Researcher: The target is the Cnidarian restricted protein from Clytia hemisphaerica, or possibly one domain of it: KSVELMTNTGVKVMTTTMAQAKVCKSAGQAVTYLMKRMYTLQRLANSTLSETSELGYEQLPEDETLAIQGFAICTLRNADGNLLTNAYLNHLMHSVCGQARFYLLNNKKWKVKLEEGRMR

The starting binder is a nanobody, numbered sequentially along its chain: EVQLVESGGGLVQAGGSLRLSCAASGRTDDINEIGWFRQAPGKERTFVARIIWNDGIPYYADSVKGRFTISRDNAKNTVYLQMNSLKPEDTAIYYCAAIIYDPSGGDTHYWGQGTQVTVSS

Here is the predicted structure of the unmutated complex.
Amino acid sequence: KSVELMTNTGVKVMTTTMAQAKVCKSAGQAVTYLMKRMYTLQRLANSTLSETSELGYEQLPEDETLAIQGFAICTLRNADGNLLTNAYLNHLMHSVCGQARFYLLNNKKWKVKLEEGRMR
Amino acid sequence: EVQLVESGGGLVQAGGSLRLSCAASGRTDDINEIGWFRQAPGKERTFVARIIWNDGIPYYADSVKGRFTISRDNAKNTVYLQMNSLKPEDTAIYYCAAIIYDPSGGDTHYWGQGTQVTVSS
Repeated sequence: KSVELMTNTGVKVMTTTMAQAKVCKSAGQAVTYLMKRMYTLQRLANSTLSETSELGYEQLPEDETLAIQGFAICTLRNADGNLLTNAYLNHLMHSVCGQARFYLLNNKKWKVKLEEGRMR
Repeated sequence: EVQLVESGGGLVQAGGSLRLSCAASGRTDDINEIGWFRQAPGKERTFVARIIWNDGIPYYADSVKGRFTISRDNAKNTVYLQMNSLKPEDTAIYYCAAIIYDPSGGDTHYWGQGTQVTVSS
């Protein structure tokens, strides 16, 4: 039921999670979906991708974030017309952590939204 | 829109204590967190402590854990930083900031003007 997200990384996700990530309309949707499936709301809200955060957040495990980025670059390339780089993917993933903070701290429901373009 | 005024800074000998206050005014209903930050001369501003506005849950930088306590007065829009066992390396300008998160993952910070803390050895 689990597969490596990227070969030789040791980072595993459920096969259904990977399959859904592959059919997302954009890299943003896919990366967001992966992160919501791999981490809890509370963990994301207390996390960052940067080294030391000025707000005391903890860095997500680098092996896991690099696996997500590698997956996106190798599998999702050109899905939204933009060149997928590690810098761009870092920005996307950082935004997911910020969204988690918004939802947690304003008592909003954190939803694992299926990709609208693929789930008509 | 949110205004913050710090007070309580001053000169204190090593081992001493100070209590900083951060009074918030304006549109305070949207505040998610209040944080304290500090900036020593020639260095970047660094995190000290933050408190979740609604729940009162505190978080601390490792360098101040066990020595500093952040708290909120429920009846007032005021956050305190109790600083005990002060060391010369705690010398800095201390700023409070109100932090408001948005649904896109961004945040907005409103900063006070800062209050000087000087710890002599």

Modeller: All structures and binding outcomes here are computed predictions, and none comes from a laboratory measurement.

Researcher: Does Tyr101→Asp, in the binder's CDR3, bring about stronger binding than the starting design, our baseline?

Modeller: No, predicted binding weakens sharply, and the variant has no reliable pose. Tyr101 hydrogen-bonds to the target's Tyr57 and rests against its Arg101, Phe102 and Leu105. Aspartate is short and charged, so it probably can neither cover that surface nor reach the hydrogen-bond partner.

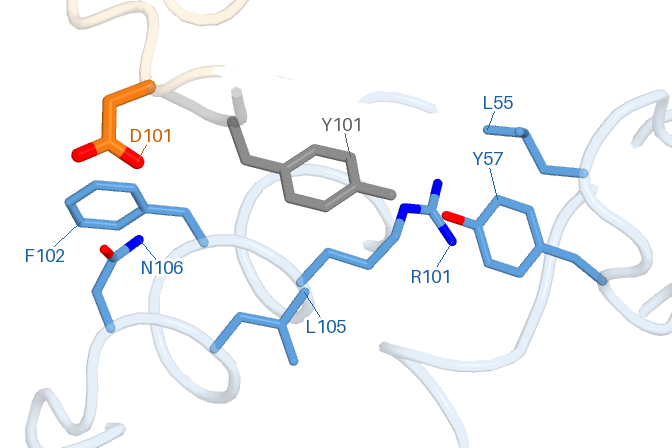
Tyr101→Asp near the target's Tyr57, Arg101, Phe102 and Leu105, with the old side chain gray, the new one orange and target residues blue. These views use one predicted model apiece and draw its polar contacts as dashes; a bond that most other predictions lack is treated as absent in the text.

Researcher: Is the Glu33→Thr variant, in CDR1, worse at binding than the baseline?

Modeller: Yes, it is predicted to be far worse, with an uncertain placement. Glu33 lies against the target's Leu105. Threonine is shorter and branches close to the backbone, which may fit poorly here, though that contact alone doesn't explain so large a loss.

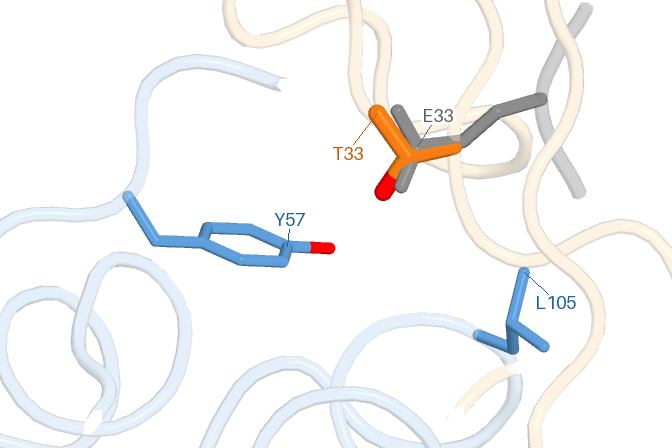
Glu33→Thr with the target's Tyr57 and Leu105.

Researcher: Is Asn32→Lys, next door in CDR1, likely to be harmful to binding?

Modeller: Yes, likely very harmful, as the prediction no longer settles on a pose. Asn32 packs against the target's Leu105 and hydrogen-bonds to its Asn106. A long, charged lysine probably cannot make both contacts from where the compact amide sits.

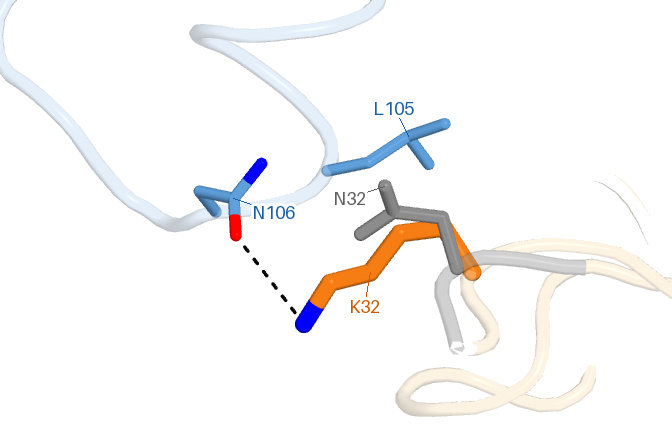
Asn32→Lys with the target's Leu105 and Asn106.

Researcher: Does Asn32→Tyr render the binder less effective at binding the target?

Modeller: Yes, much less effective in the prediction, again without a trustworthy pose. Tyrosine can form hydrogen bonds, but its hydroxyl sits at the far end of a bulky ring, presumably out of position for the target's Asn106.

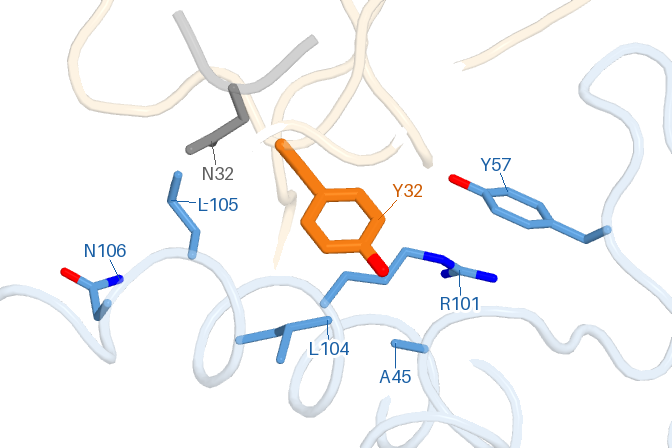
Asn32→Tyr with target residues including Leu105 and Asn106.

Researcher: Does the Pro103→Met substitution in CDR3 tend to improve or spoil binding?

Modeller: It is predicted to spoil it badly, leaving the binder's position in doubt. Pro103 sits against the target's Phe102. Methionine is also hydrophobic, so the loss may reflect proline's compact ring and the restraint it places on the loop.

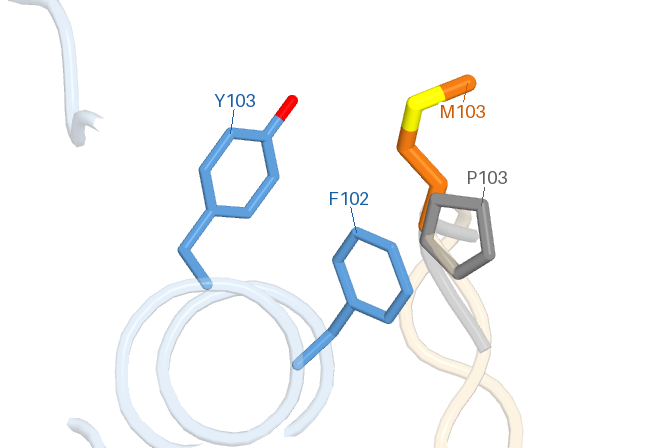
Pro103→Met with the target's Phe102 and Tyr103.

Researcher: If the binder carried Gly105→Thr in CDR3, would its binding get stronger?

Modeller: No, it would be expected to weaken greatly, and no convincing complex emerges. Gly105 only grazes the target's helical Ser95, Gly98 and Gln99. There may be no room for a side chain, or the loop may need a backbone shape that favors glycine.

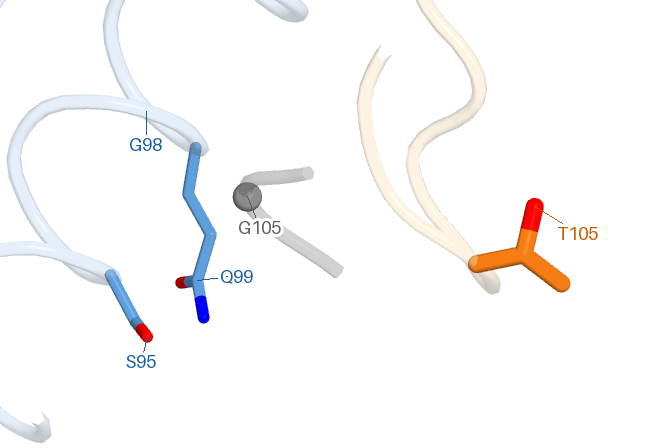
Gly105→Thr with the target's Ser95, Gly98 and Gln99.

Researcher: Does Asn32→Glu in CDR1 give stronger binding than the baseline?

Modeller: No, computed binding falls steeply and the pose is unreliable. A negative charge fares as poorly as a positive charge or a ring. All three replacements are larger than asparagine, suggesting that a small, neutral amide suits the target's Leu105 and Asn106.

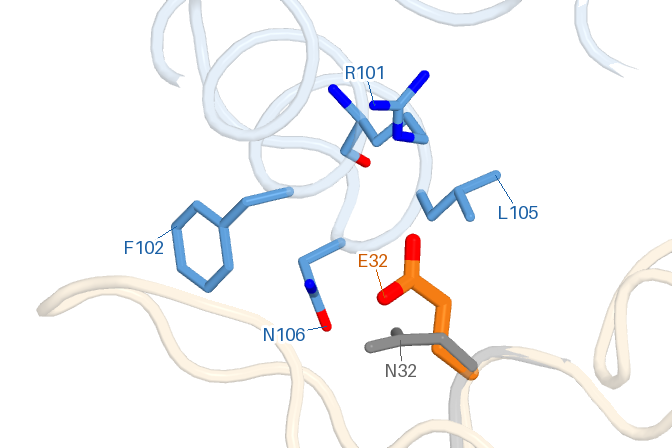
Asn32→Glu with the target's Arg101, Phe102, Leu105 and Asn106.

Researcher: Is the Asp102→Tyr variant, in CDR3, worse at binding than the baseline?

Modeller: No, it is predicted to be better, and it becomes the baseline. Old and new side chains alike only brush the target's Gly98 and Phe102, so the contacts don't explain the gain. An uncharged ring may simply be more comfortable than a carboxylate beside that nonpolar surface.

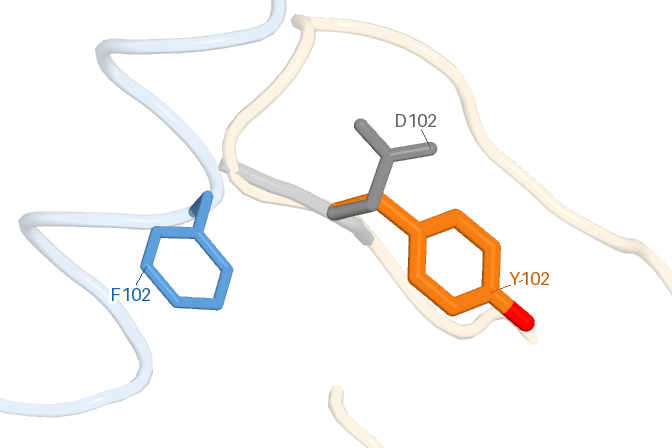
The binder's Asp102→Tyr with the target's Phe102.

Researcher: Is Tyr101→Leu in CDR3 likely to harm binding?

Modeller: Yes, the predicted harm is severe, with no dependable pose. Leucine offers hydrophobic bulk for the target's Phe102 and Leu105, but lacks the flat ring and cannot hydrogen-bond to its Tyr57. Being hydrophobic appears insufficient here.

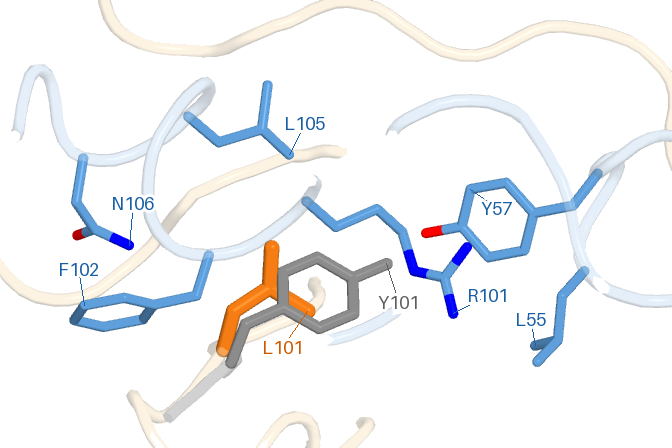
Tyr101→Leu with the target's Tyr57, Arg101, Phe102 and Leu105.

Researcher: Does Arg50→Lys, in CDR2, make the binder less effective?

Modeller: Yes, far less effective by prediction, and its placement becomes unclear. In the baseline, Arg50 hydrogen-bonds to the target's Asn46 and Leu55 backbone while lying against its Tyr57. Lysine keeps the charge, so what matters is probably arginine's flat guanidinium group, which can donate hydrogen bonds in several directions.

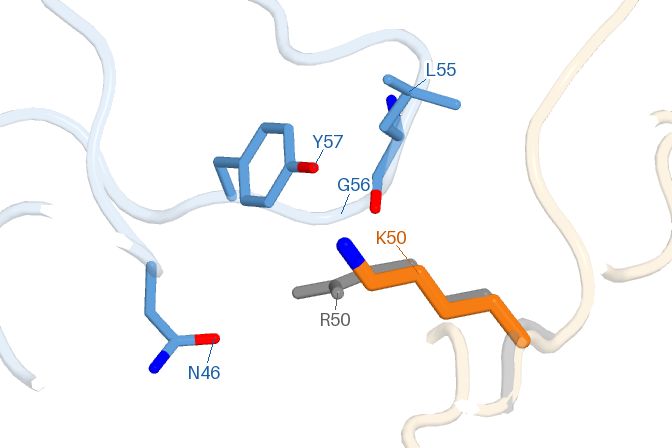
Arg50→Lys with the target's Asn46, Leu55, Gly56 and Tyr57.

Researcher: Does Gly105→Gln in CDR3 tend to improve binding or spoil it?

Modeller: It spoils predicted binding heavily, and no pose stands out. Glutamine is more flexible than threonine, yet does no good beside the target's Ser95, Gly98 and Gln99. That supports the idea that any side chain crowds the helix or disturbs the loop.

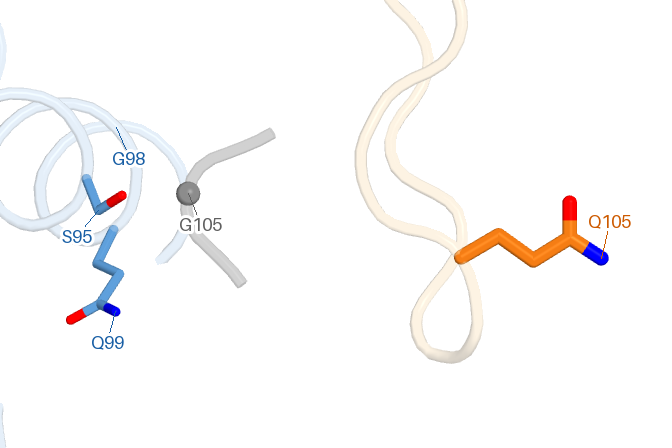
Gly105→Gln with the target's Ser95, Gly98 and Gln99.

Researcher: If the binder carried Tyr101→Lys in CDR3, would binding get stronger?

Modeller: No, it would be expected to weaken drastically, with the complex poorly defined. Lysine has length and can donate hydrogen bonds, but offers no broad face for the target's Phe102 and Leu105. Its charge may also be unwelcome beside the target's Arg101.

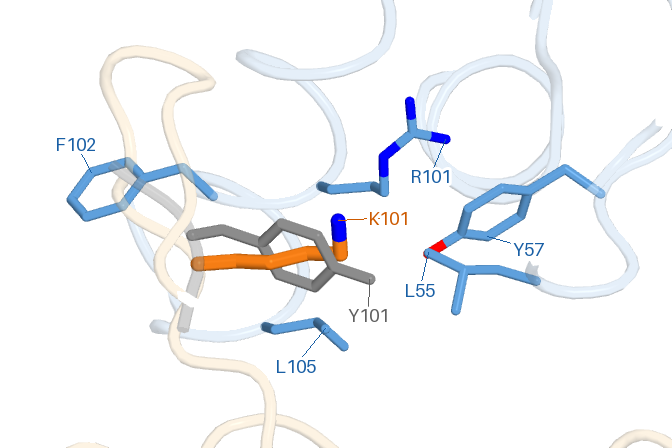
The binder's Tyr101→Lys with the target's Tyr57, Arg101, Phe102 and Leu105.

Researcher: Does Ile99→Val, in CDR3, bring about stronger binding than the baseline?

Modeller: No, predicted binding weakens, though less dramatically. Ile99 packs against the target's Leu55, whereas valine, one carbon smaller, only skims it. That extra reach seems to be needed for a snug hydrophobic contact.

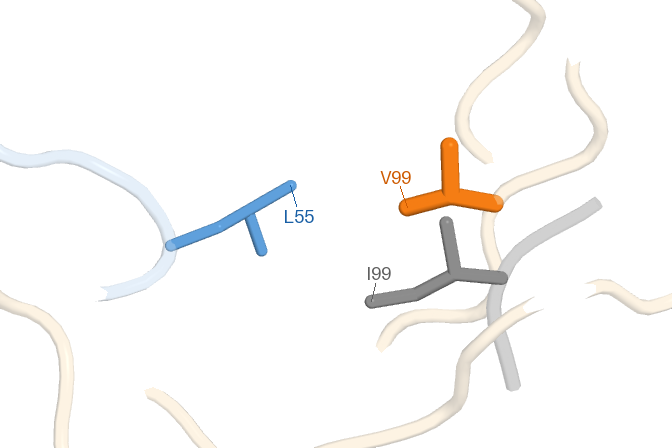
Ile99→Val with the target's Leu55.

Researcher: Is the Tyr101→Phe variant, in CDR3, worse at binding than the baseline?

Modeller: Yes, far worse in the prediction, and it cannot be placed with confidence. Phenylalanine keeps the ring and removes only the hydroxyl, which points to the hydrogen bond with the target's Tyr57 as important. Together with aspartate, leucine and lysine, it suggests this position needs a polar group held precisely at a ring's tip.

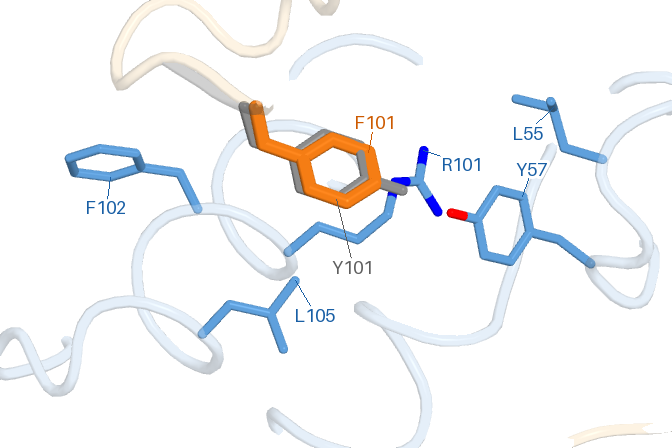
Tyr101→Phe with the target's Tyr57, Arg101, Phe102 and Leu105.

Researcher: Is His109→Arg, in CDR3, likely to be harmful to binding?

Modeller: No, it is predicted to be beneficial, and it joins Tyr102 in the baseline. His109 packs against the target's Leu55. Arginine keeps that contact and adds a salt bridge to the target's Glu54, so its length and dependable positive charge probably account for the gain.

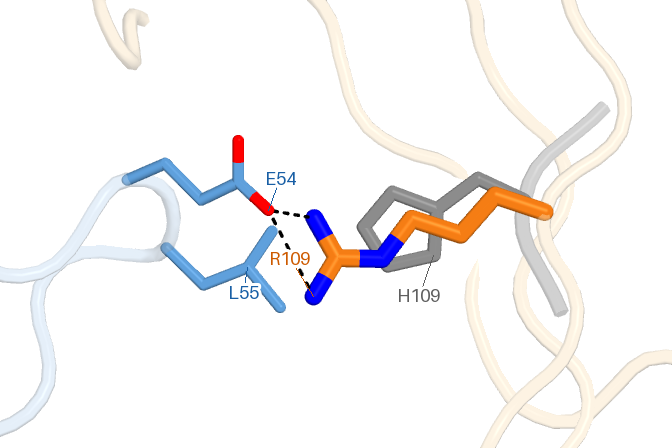
His109→Arg with the target's Glu54 and Leu55.

Researcher: Does Glu33→Leu, in CDR1, render the binder less effective?

Modeller: No, it is predicted to be more effective, and the substitution is kept. Where glutamate packed against the target's Leu105, leucine only lightly touches that residue and the target's Tyr57. Contacts shift elsewhere too: the binder's Tyr59 now meets the target's Leu55 and Gly56, while the binder's Phe37 and Arg109 lose Leu55 and its Phe47 loses Gly56.

The gain may come from this reseating, or from removing a charge beside hydrophobic residues. Threonine also removed the charge and fared badly, albeit on an earlier baseline, so side-chain shape probably matters as well.

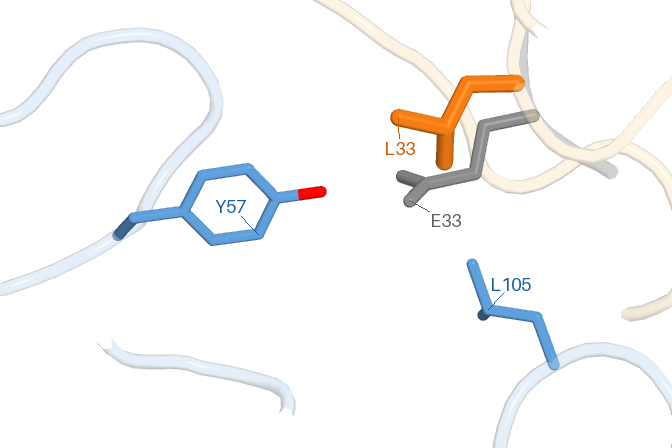
Glu33→Leu with the target's Tyr57 and Leu105.

Researcher: Does the binder's Tyr102→Phe substitution, in CDR3, tend to improve or spoil binding?

Modeller: It seems to do neither in the prediction, so Tyr102 stays. Both rings brush the target's Gly98 and Phe102, and only a faint contact with its Gln99 disappears. This hydroxyl looks dispensable, unlike the one on the binder's Tyr101.

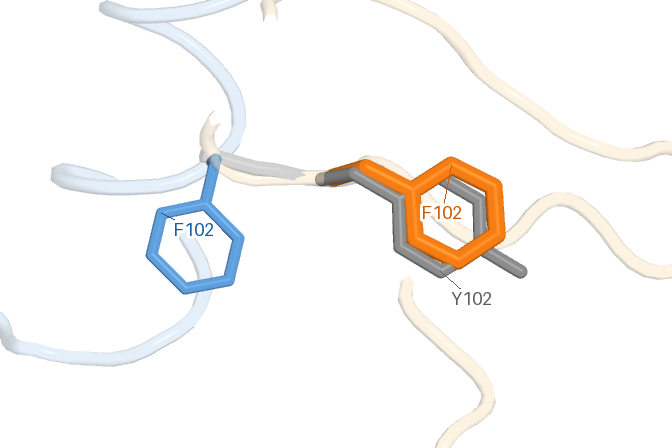
The binder's Tyr102→Phe with the target's Phe102.

Researcher: Which design comes out best overall?

Modeller: The one combining Glu33→Leu, Asp102→Tyr and His109→Arg. It is predicted to bind far better than the starting design, and its modelled interface is confident. Its sequence is: EVQLVESGGGLVQAGGSLRLSCAASGRTDDINLIGWFRQAPGKERTFVARIIWNDGIPYYADSVKGRFTISRDNAKNTVYLQMNSLKPEDTAIYYCAAIIYYPSGGDTRYWGQGTQVTVSS

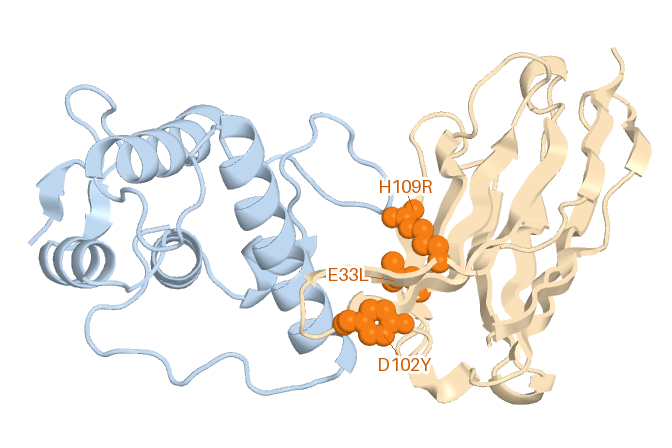
The whole final complex, with the target pale blue, the binder pale orange and the side chains that differ from the start as orange spheres.

Researcher: What does this target want from a binder?

Modeller: The predictions favor a binder that holds two patches, a helical face and the loop from Glu54 to Tyr57. The binder's Tyr101 links them, with its ring against the target's Arg101, Phe102 and Leu105 and its hydroxyl bonded to Tyr57. Along the helix, the binder's compact Asn32 pairs with Asn106, its Ile52 packs against Leu105 and its Pro103 against Phe102, while its Ser104 backbone hydrogen-bonds to Ser95 and Gln99.

At the target's loop, the predictions favor arginine at binder position 50 for the Leu55 backbone, arginine at 109 for the charge of Glu54, and the full reach of isoleucine at 99 for the Leu55 side chain. The binder's Phe37, Phe47 and Tyr59 supply aromatic packing around this loop. At the more lightly touching binder positions, leucine at 33 and an aromatic ring at 102 are preferred to the original acidic residues.

The binder changes they disfavor are replacing Tyr101, enlarging Asn32, giving Gly105 a side chain, and putting threonine at 33 or methionine at 103. Even conservative swaps such as Arg50→Lys and Ile99→Val are predicted to cost binding, so this site seems to demand the exact shape of a side chain as well as its general chemistry.